Client: The target is the putative damage-inducible protein DinB from Maribacter: MEIENYCSTINEVFNGEPWFGNSLVGSLQNIPLKNWNVKPKNTSNSIASIVCHVIDWKYFVIEKLKGNTSFDIELNTKADWRENVVVSSEEERDKIVLELKVSQEELIKLVKEKKETWLREKTVGKQYINDFMLHGVLQHDVYHLGQINLINSQLNSL

The starting minibinder is: SEFKEVVRDLEEGIEEAEAKGDKKLADEVKDLYYKFAYMITRAKNSEEEEEVYEYTSKRLKELMQ

Here is the predicted structure of the unmutated complex.
Amino acid sequence: MEIENYCSTINEVFNGEPWFGNSLVGSLQNIPLKNWNVKPKNTSNSIASIVCHVIDWKYFVIEKLKGNTSFDIELNTKADWRENVVVSSEEERDKIVLELKVSQEELIKLVKEKKETWLREKTVGKQYINDFMLHGVLQHDVYHLGQINLINSQLNSL
Amino acid sequence: SEFKEVVRDLEEGIEEAEAKGDKKLADEVKDLYYKFAYMITRAKNSEEEEEVYEYTSKRLKELMQ
């Protein structure tokens, strides 16, 4: 089943054992709090900012799964990238990580409810189909996981 | 902490609903959990955090009995 394959592969990258190494959640568990707020180079996003961005795009997908035609995220705005993201305590980090985990769980729950024919339907309010959007979820998590790991590796070498 | 207590209560509610085979209840508690995570990260101060904890705990009690 194509739906089951999407759920399996998306979850594998998120909190499983992806072929390339550590999952998103697994990687975040090993990043010290002090590294979450650092912006390598003057214009780079911090790990905290990237995690919030990943969460917000999962909300986009969740809203599309719920049939919200009008919901959208305008690129390069505060809806795309939250302003002034700072994680000042382990509890604040735990809240953000919880938000990431439960947004993933909600996303997967909604995808599992879809019929195989839904994959070829147009994503409500967009010019692409739902199959493309689900590939996008996987690609987006891998892309930002790479950024997060590179930032953390660079900070640990200092 | 109150955050950890509310998280534990939500997770126990889901586990209880699933153990009963009550999928509707499990889904309702999961939806509450999702809303809690959204609200608590956006609380601007301790007063707003407390409002989120109280709302979530009250709603969970209503769902569970």

Consultant: All structures and outcomes here come from computation, and none from experiment.

Client: What happens with aspartate in place of the binder's Phe3?

Consultant: The mutation is predicted to be strongly deleterious. Phe3, in the first helix, rests against the target's Glu91, Asp94, Lys95 and Leu98, whereas the mutant cannot be placed reliably. Aspartate probably loses nonpolar contact while bringing negative charge toward acidic neighbours.

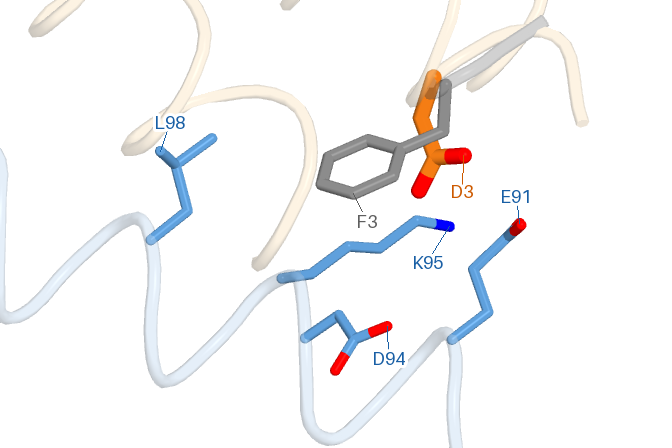
Aspartate (orange) in place of Phe3 (gray), overlaid on the template's pose, with the target's Glu91, Asp94, Lys95 and Leu98 in blue. In every panel, a dashed line is a polar contact in that particular model; the text follows the consensus of the predictions, so the two can differ.

Client: And lysine in place of Tyr34?

Consultant: It ranks worse. From the second helix, Tyr34 reaches the target's Tyr59, Ile62, Val102, Ser103 and Glu106. Lysine keeps Val102 and forms a salt bridge with Glu106, but gives up the rest. In this template, the bridge apparently cannot make up for the ring.

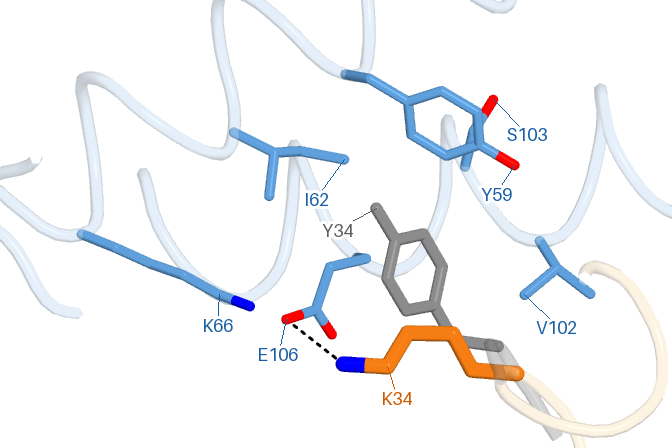
Lysine in place of Tyr34, with target Tyr59, Ile62, Val102 and Glu106.

Client: How about leucine in place of Ala37?

Consultant: The modelled interaction gets weaker. Ala37, in the second helix, sits against the target's Leu98 and Glu99. Leucine adds Val102, but the binder's Ser1 and Phe3 lose their hold on target Glu91, suggesting that the extra bulk shifts the binder.

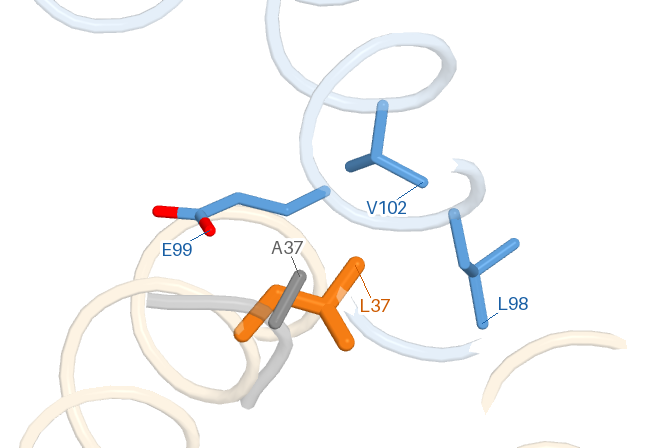
Leucine in place of Ala37, with target Leu98, Glu99 and Val102.

Client: Suppose we combine isoleucine in place of Val7, leucine in place of Asp31, proline in place of Ala37 and aspartate in place of Glu49.

Consultant: That ranks far worse, with no dependable binding arrangement. Proline may disrupt the second helix, and the shorter aspartate may miss Glu49's salt bridge to target Lys95. No single mutation can be blamed.

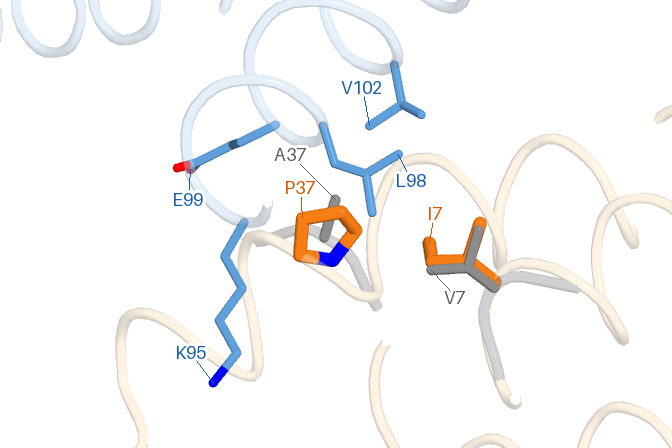
Proline in place of Ala37 and isoleucine in place of Val7, overlaid on the template's pose, with target Leu98 and Val102.

Client: What does tyrosine in place of Phe3 do?

Consultant: It is predicted to be deleterious. The ring keeps the same neighbours and adds a hydrogen bond to the backbone of target Asp94, so the contacts don't explain the drop.

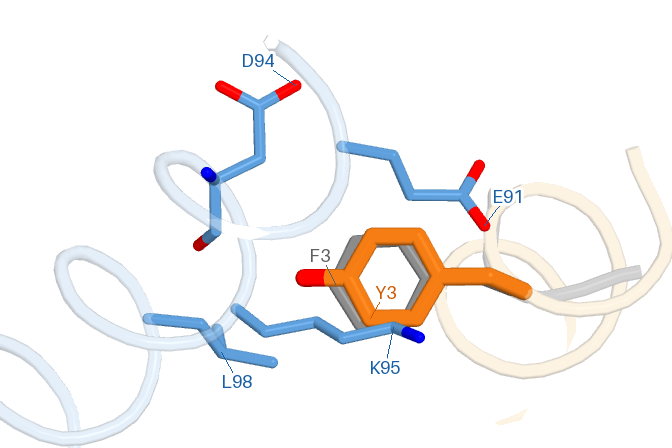
Tyrosine in place of Phe3, with target Glu91, Asp94, Lys95 and Leu98.

Client: Valine in place of Tyr38?

Consultant: This mutant ranks worse. Both side chains meet the target's Tyr59 from the second helix, but valine presumably covers less of it and is less suited to a helix. The binder's Ala37 also loses touch with target Glu99.

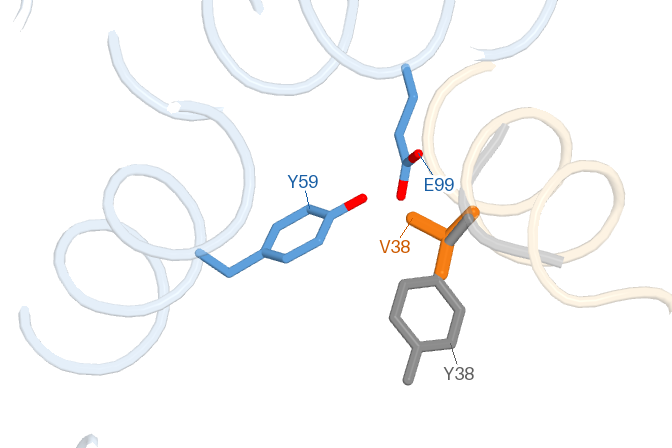
Valine in place of Tyr38, with target Tyr59 and Glu99.

Client: What about arginine in place of both Glu5 and Glu11, serine in place of Thr41 and asparagine in place of Ser57?

Consultant: Together they are predicted to be neutral, so the template stays. Serine preserves Thr41's contact with the target's Lys95 and its hydrogen bond to Glu99. The other positions make no lasting contact before or after.

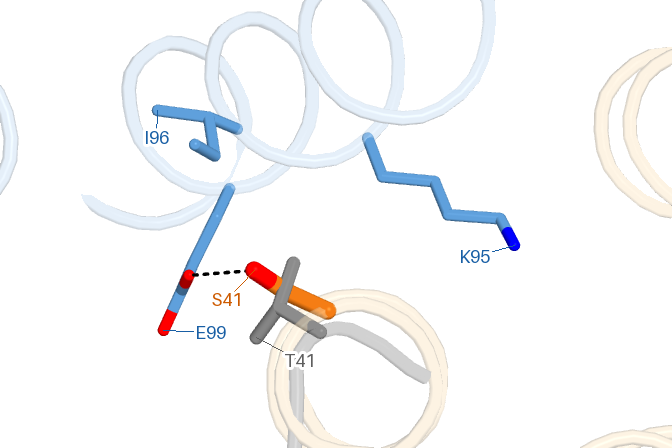
Serine in place of Thr41, with target Lys95 and Glu99.

Client: And glutamine in place of Asp27?

Consultant: The ranking hardly moves. This removes a negative charge in the second helix near the target's Glu113, and glutamine leans on Lys109. Meanwhile the binder's Tyr34 slips away from target Tyr59 and Ile62, perhaps cancelling any gain.

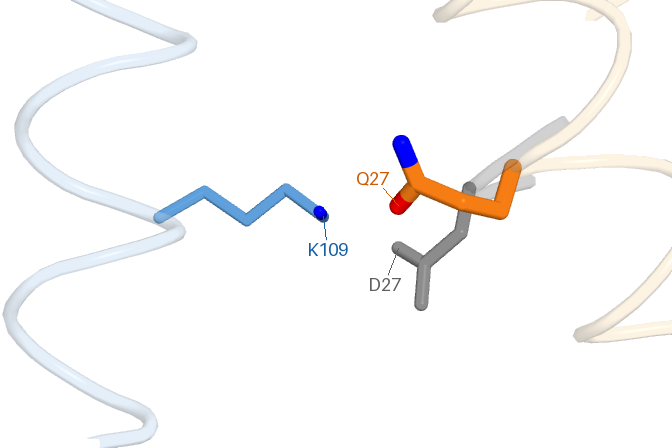
Glutamine in place of Asp27, with target Lys109.

Client: Take asparagine in place of Ser1, phenylalanine in place of Tyr34, leucine in place of Phe36 and alanine in place of Arg42.

Consultant: The set is predicted to be highly deleterious, and the binder's placement becomes uncertain. In the template, Ser1 hydrogen-bonds to the target's Glu91, Phe36 touches Leu98, and Arg42 forms salt bridges with Asp56 and Glu99. Alanine cannot supply those bridges, though its share of the damage is unknown.

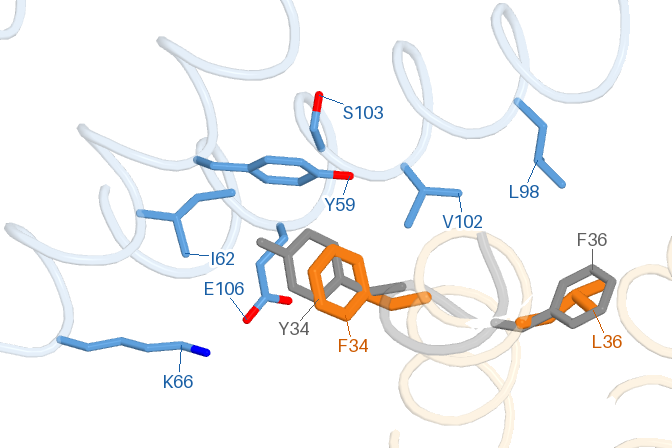
Phenylalanine in place of Tyr34 and leucine in place of Phe36, with target Tyr59, Leu98 and Val102.

Client: What of histidine in place of both Ser1 and Phe3, isoleucine in place of Tyr34 and leucine in place of Arg42?

Consultant: It ranks much worse, again without a trustworthy complex. The rings of Phe3 and Tyr34 are replaced along with Arg42's charge, so several anchors may be failing together.

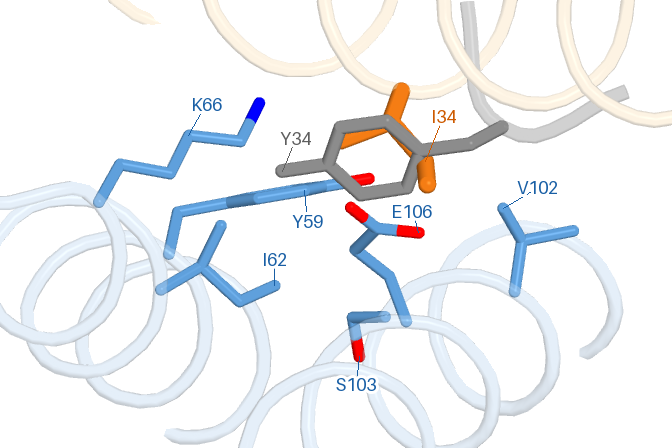
Isoleucine in place of Tyr34, with target Tyr59, Ile62, Val102 and Glu106.

Client: How does phenylalanine in place of Lys30 fare?

Consultant: The modelled interaction gets stronger, and this becomes the template. Lys30, in the second helix, has no stable partner, whereas the ring lies against the target's Val102, Glu105 and Glu106, probably covering valine and the glutamates' nonpolar stems. The binder's Asp27 and Asp31 also gain salt bridges to target Lys109.

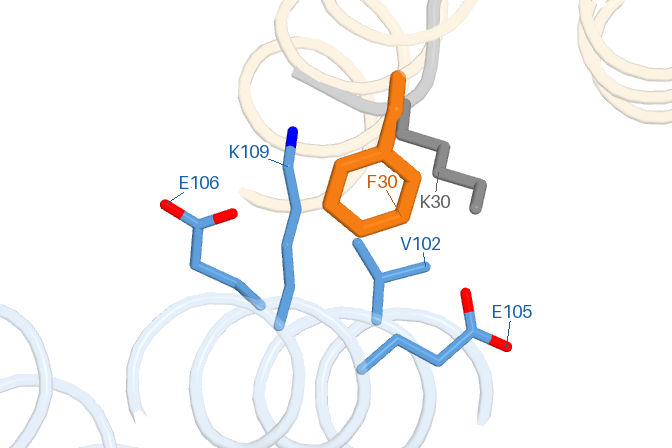
Phenylalanine in place of Lys30, with target Val102, Glu105, Glu106 and Lys109.

Client: Now tryptophan in place of Phe3, histidine in place of Phe30, phenylalanine in place of Glu49 and aspartate in place of Tyr53?

Consultant: The modelled interaction gets far weaker. Tryptophan keeps Phe3's neighbours, but histidine leaves the target's Val102 patch for Lys109. In the third helix, position 49 loses its salt bridge to target Lys95, and position 53 its faint contacts. These effects cannot be separated.

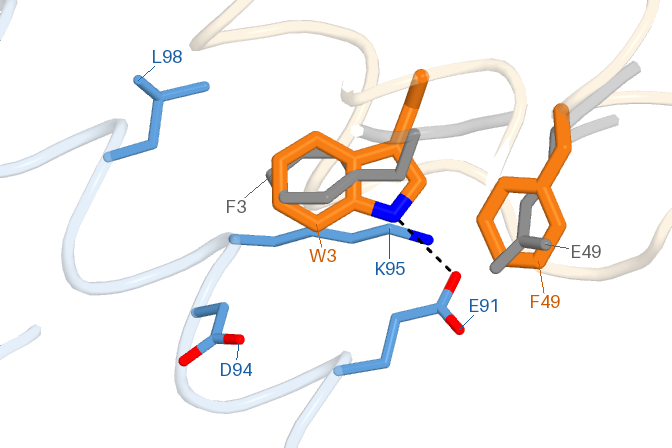
Tryptophan in place of Phe3 and phenylalanine in place of Glu49, with target Glu91, Lys95 and Leu98.

Client: And tyrosine in place of Phe30?

Consultant: That ranks worse. Tyrosine only grazes the target's Glu105 and Lys109, losing Val102 and Glu106. Its hydroxyl may be hard to accommodate where phenylalanine sits.

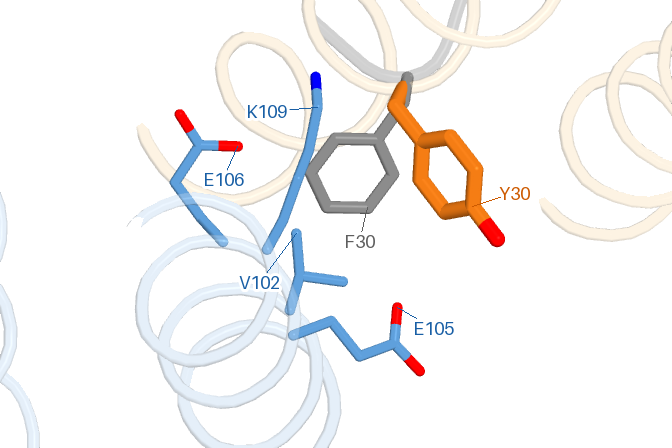
Tyrosine in place of Phe30, with target Val102, Glu105, Glu106 and Lys109.

Client: Alanine in place of Phe30?

Consultant: The prediction is deleterious. Alanine merely brushes the target's Lys109, and the binder's Asp27 loses its bridge to that lysine. This suggests that Phe30's benefit comes from the ring itself, beyond simply removing Lys30.

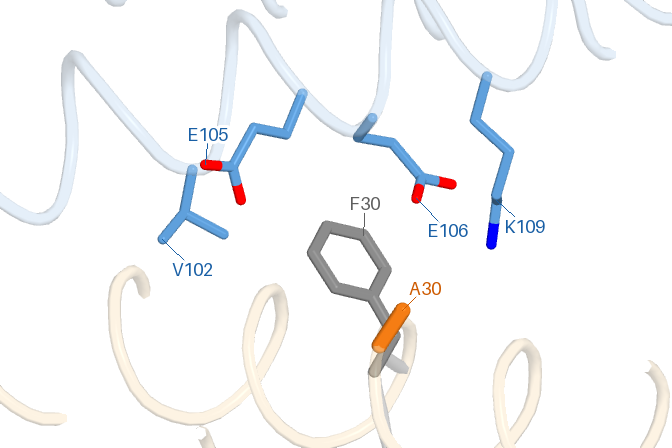
Alanine in place of Phe30, with target Val102, Glu105, Glu106 and Lys109.

Client: What does lysine in place of Tyr34 do on this template?

Consultant: Here it is predicted to be neutral, and Tyr34 stays. Lysine again trades the target's Tyr59 and Ile62 for a bridge to Glu106. With Phe30 now covering target Val102 nearby, the tyrosine ring may matter less than before.

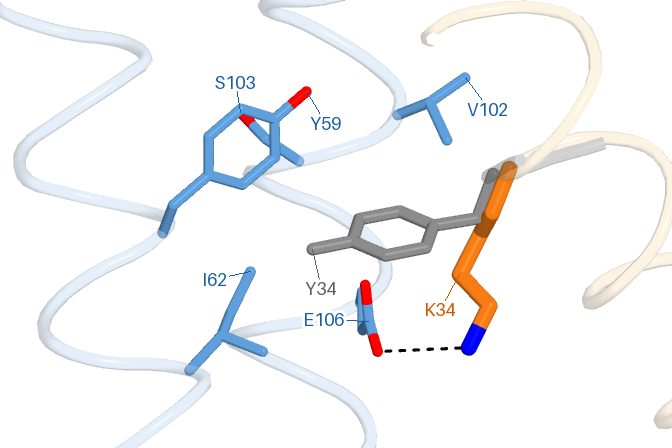
Lysine in place of Tyr34, with target Tyr59, Ile62, Val102 and Glu106.

Client: What about arginine in place of Glu11, leucine in place of Tyr33, tyrosine in place of Phe36 and alanine in place of Thr41?

Consultant: The combination is predicted to be beneficial and becomes the template. Arg11, in the first helix, forms a salt bridge with the target's Glu105. Leu33 keeps Val102 but releases Leu98, Tyr36 stays against Leu98, and Ala41 gives up the hydrogen bond to Glu99. The binder's Lys4 and Val7 now engage target Asp94 and Leu98. No mutation earns individual credit, especially as Arg11 found no partner in the earlier neutral mutant.

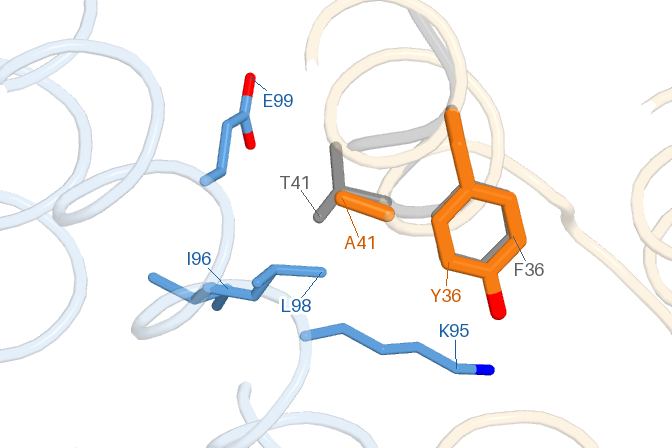
Alanine in place of Thr41 and tyrosine in place of Phe36, with target Lys95, Leu98 and Glu99.

Client: Which design is best overall?

Consultant: That last mutant, carrying Arg11, Phe30, Leu33, Tyr36 and Ala41. It ranks far better than the start and has a confidently predicted interface: SEFKEVVRDLREGIEEAEAKGDKKLADEVFDLLYKYAYMIARAKNSEEEEEVYEYTSKRLKELMQ

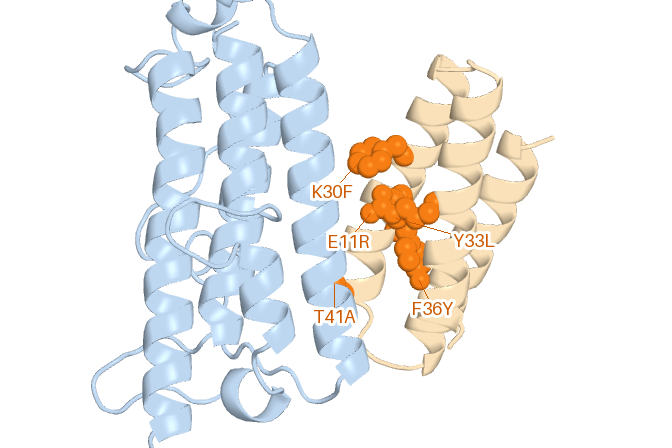
The final complex, with the target pale blue, the binder pale orange and the side chains that differ from the start as orange spheres.

Client: So what does this target want from a binder?

Consultant: The predictions favor nonpolar coverage of the target helix bearing Leu98 and Val102. Phenylalanine suits binder positions 3 and 30, small alanine suits 37, and Val7, Leu33 and Tyr36 fill in around them. Tyr38 and Tyr34 reach the target's Tyr59, although position 34 tolerates lysine once Phe30 is present.

Complementary charges surround this core in the best model, though their individual worth is untested. The binder's Lys4, Arg11 and Arg42 meet the target's Asp94, Glu105 and Glu99, while binder Asp27 and Asp31 meet target Lys109, and binder Glu49 meets target Lys95.

The predictions argue against aspartate at position 3, tyrosine at 3 or 30, shrinking 30 or 38, and leucine at 37. Proline in the second helix and loss of Arg42 also look risky, but appear only alongside other mutations.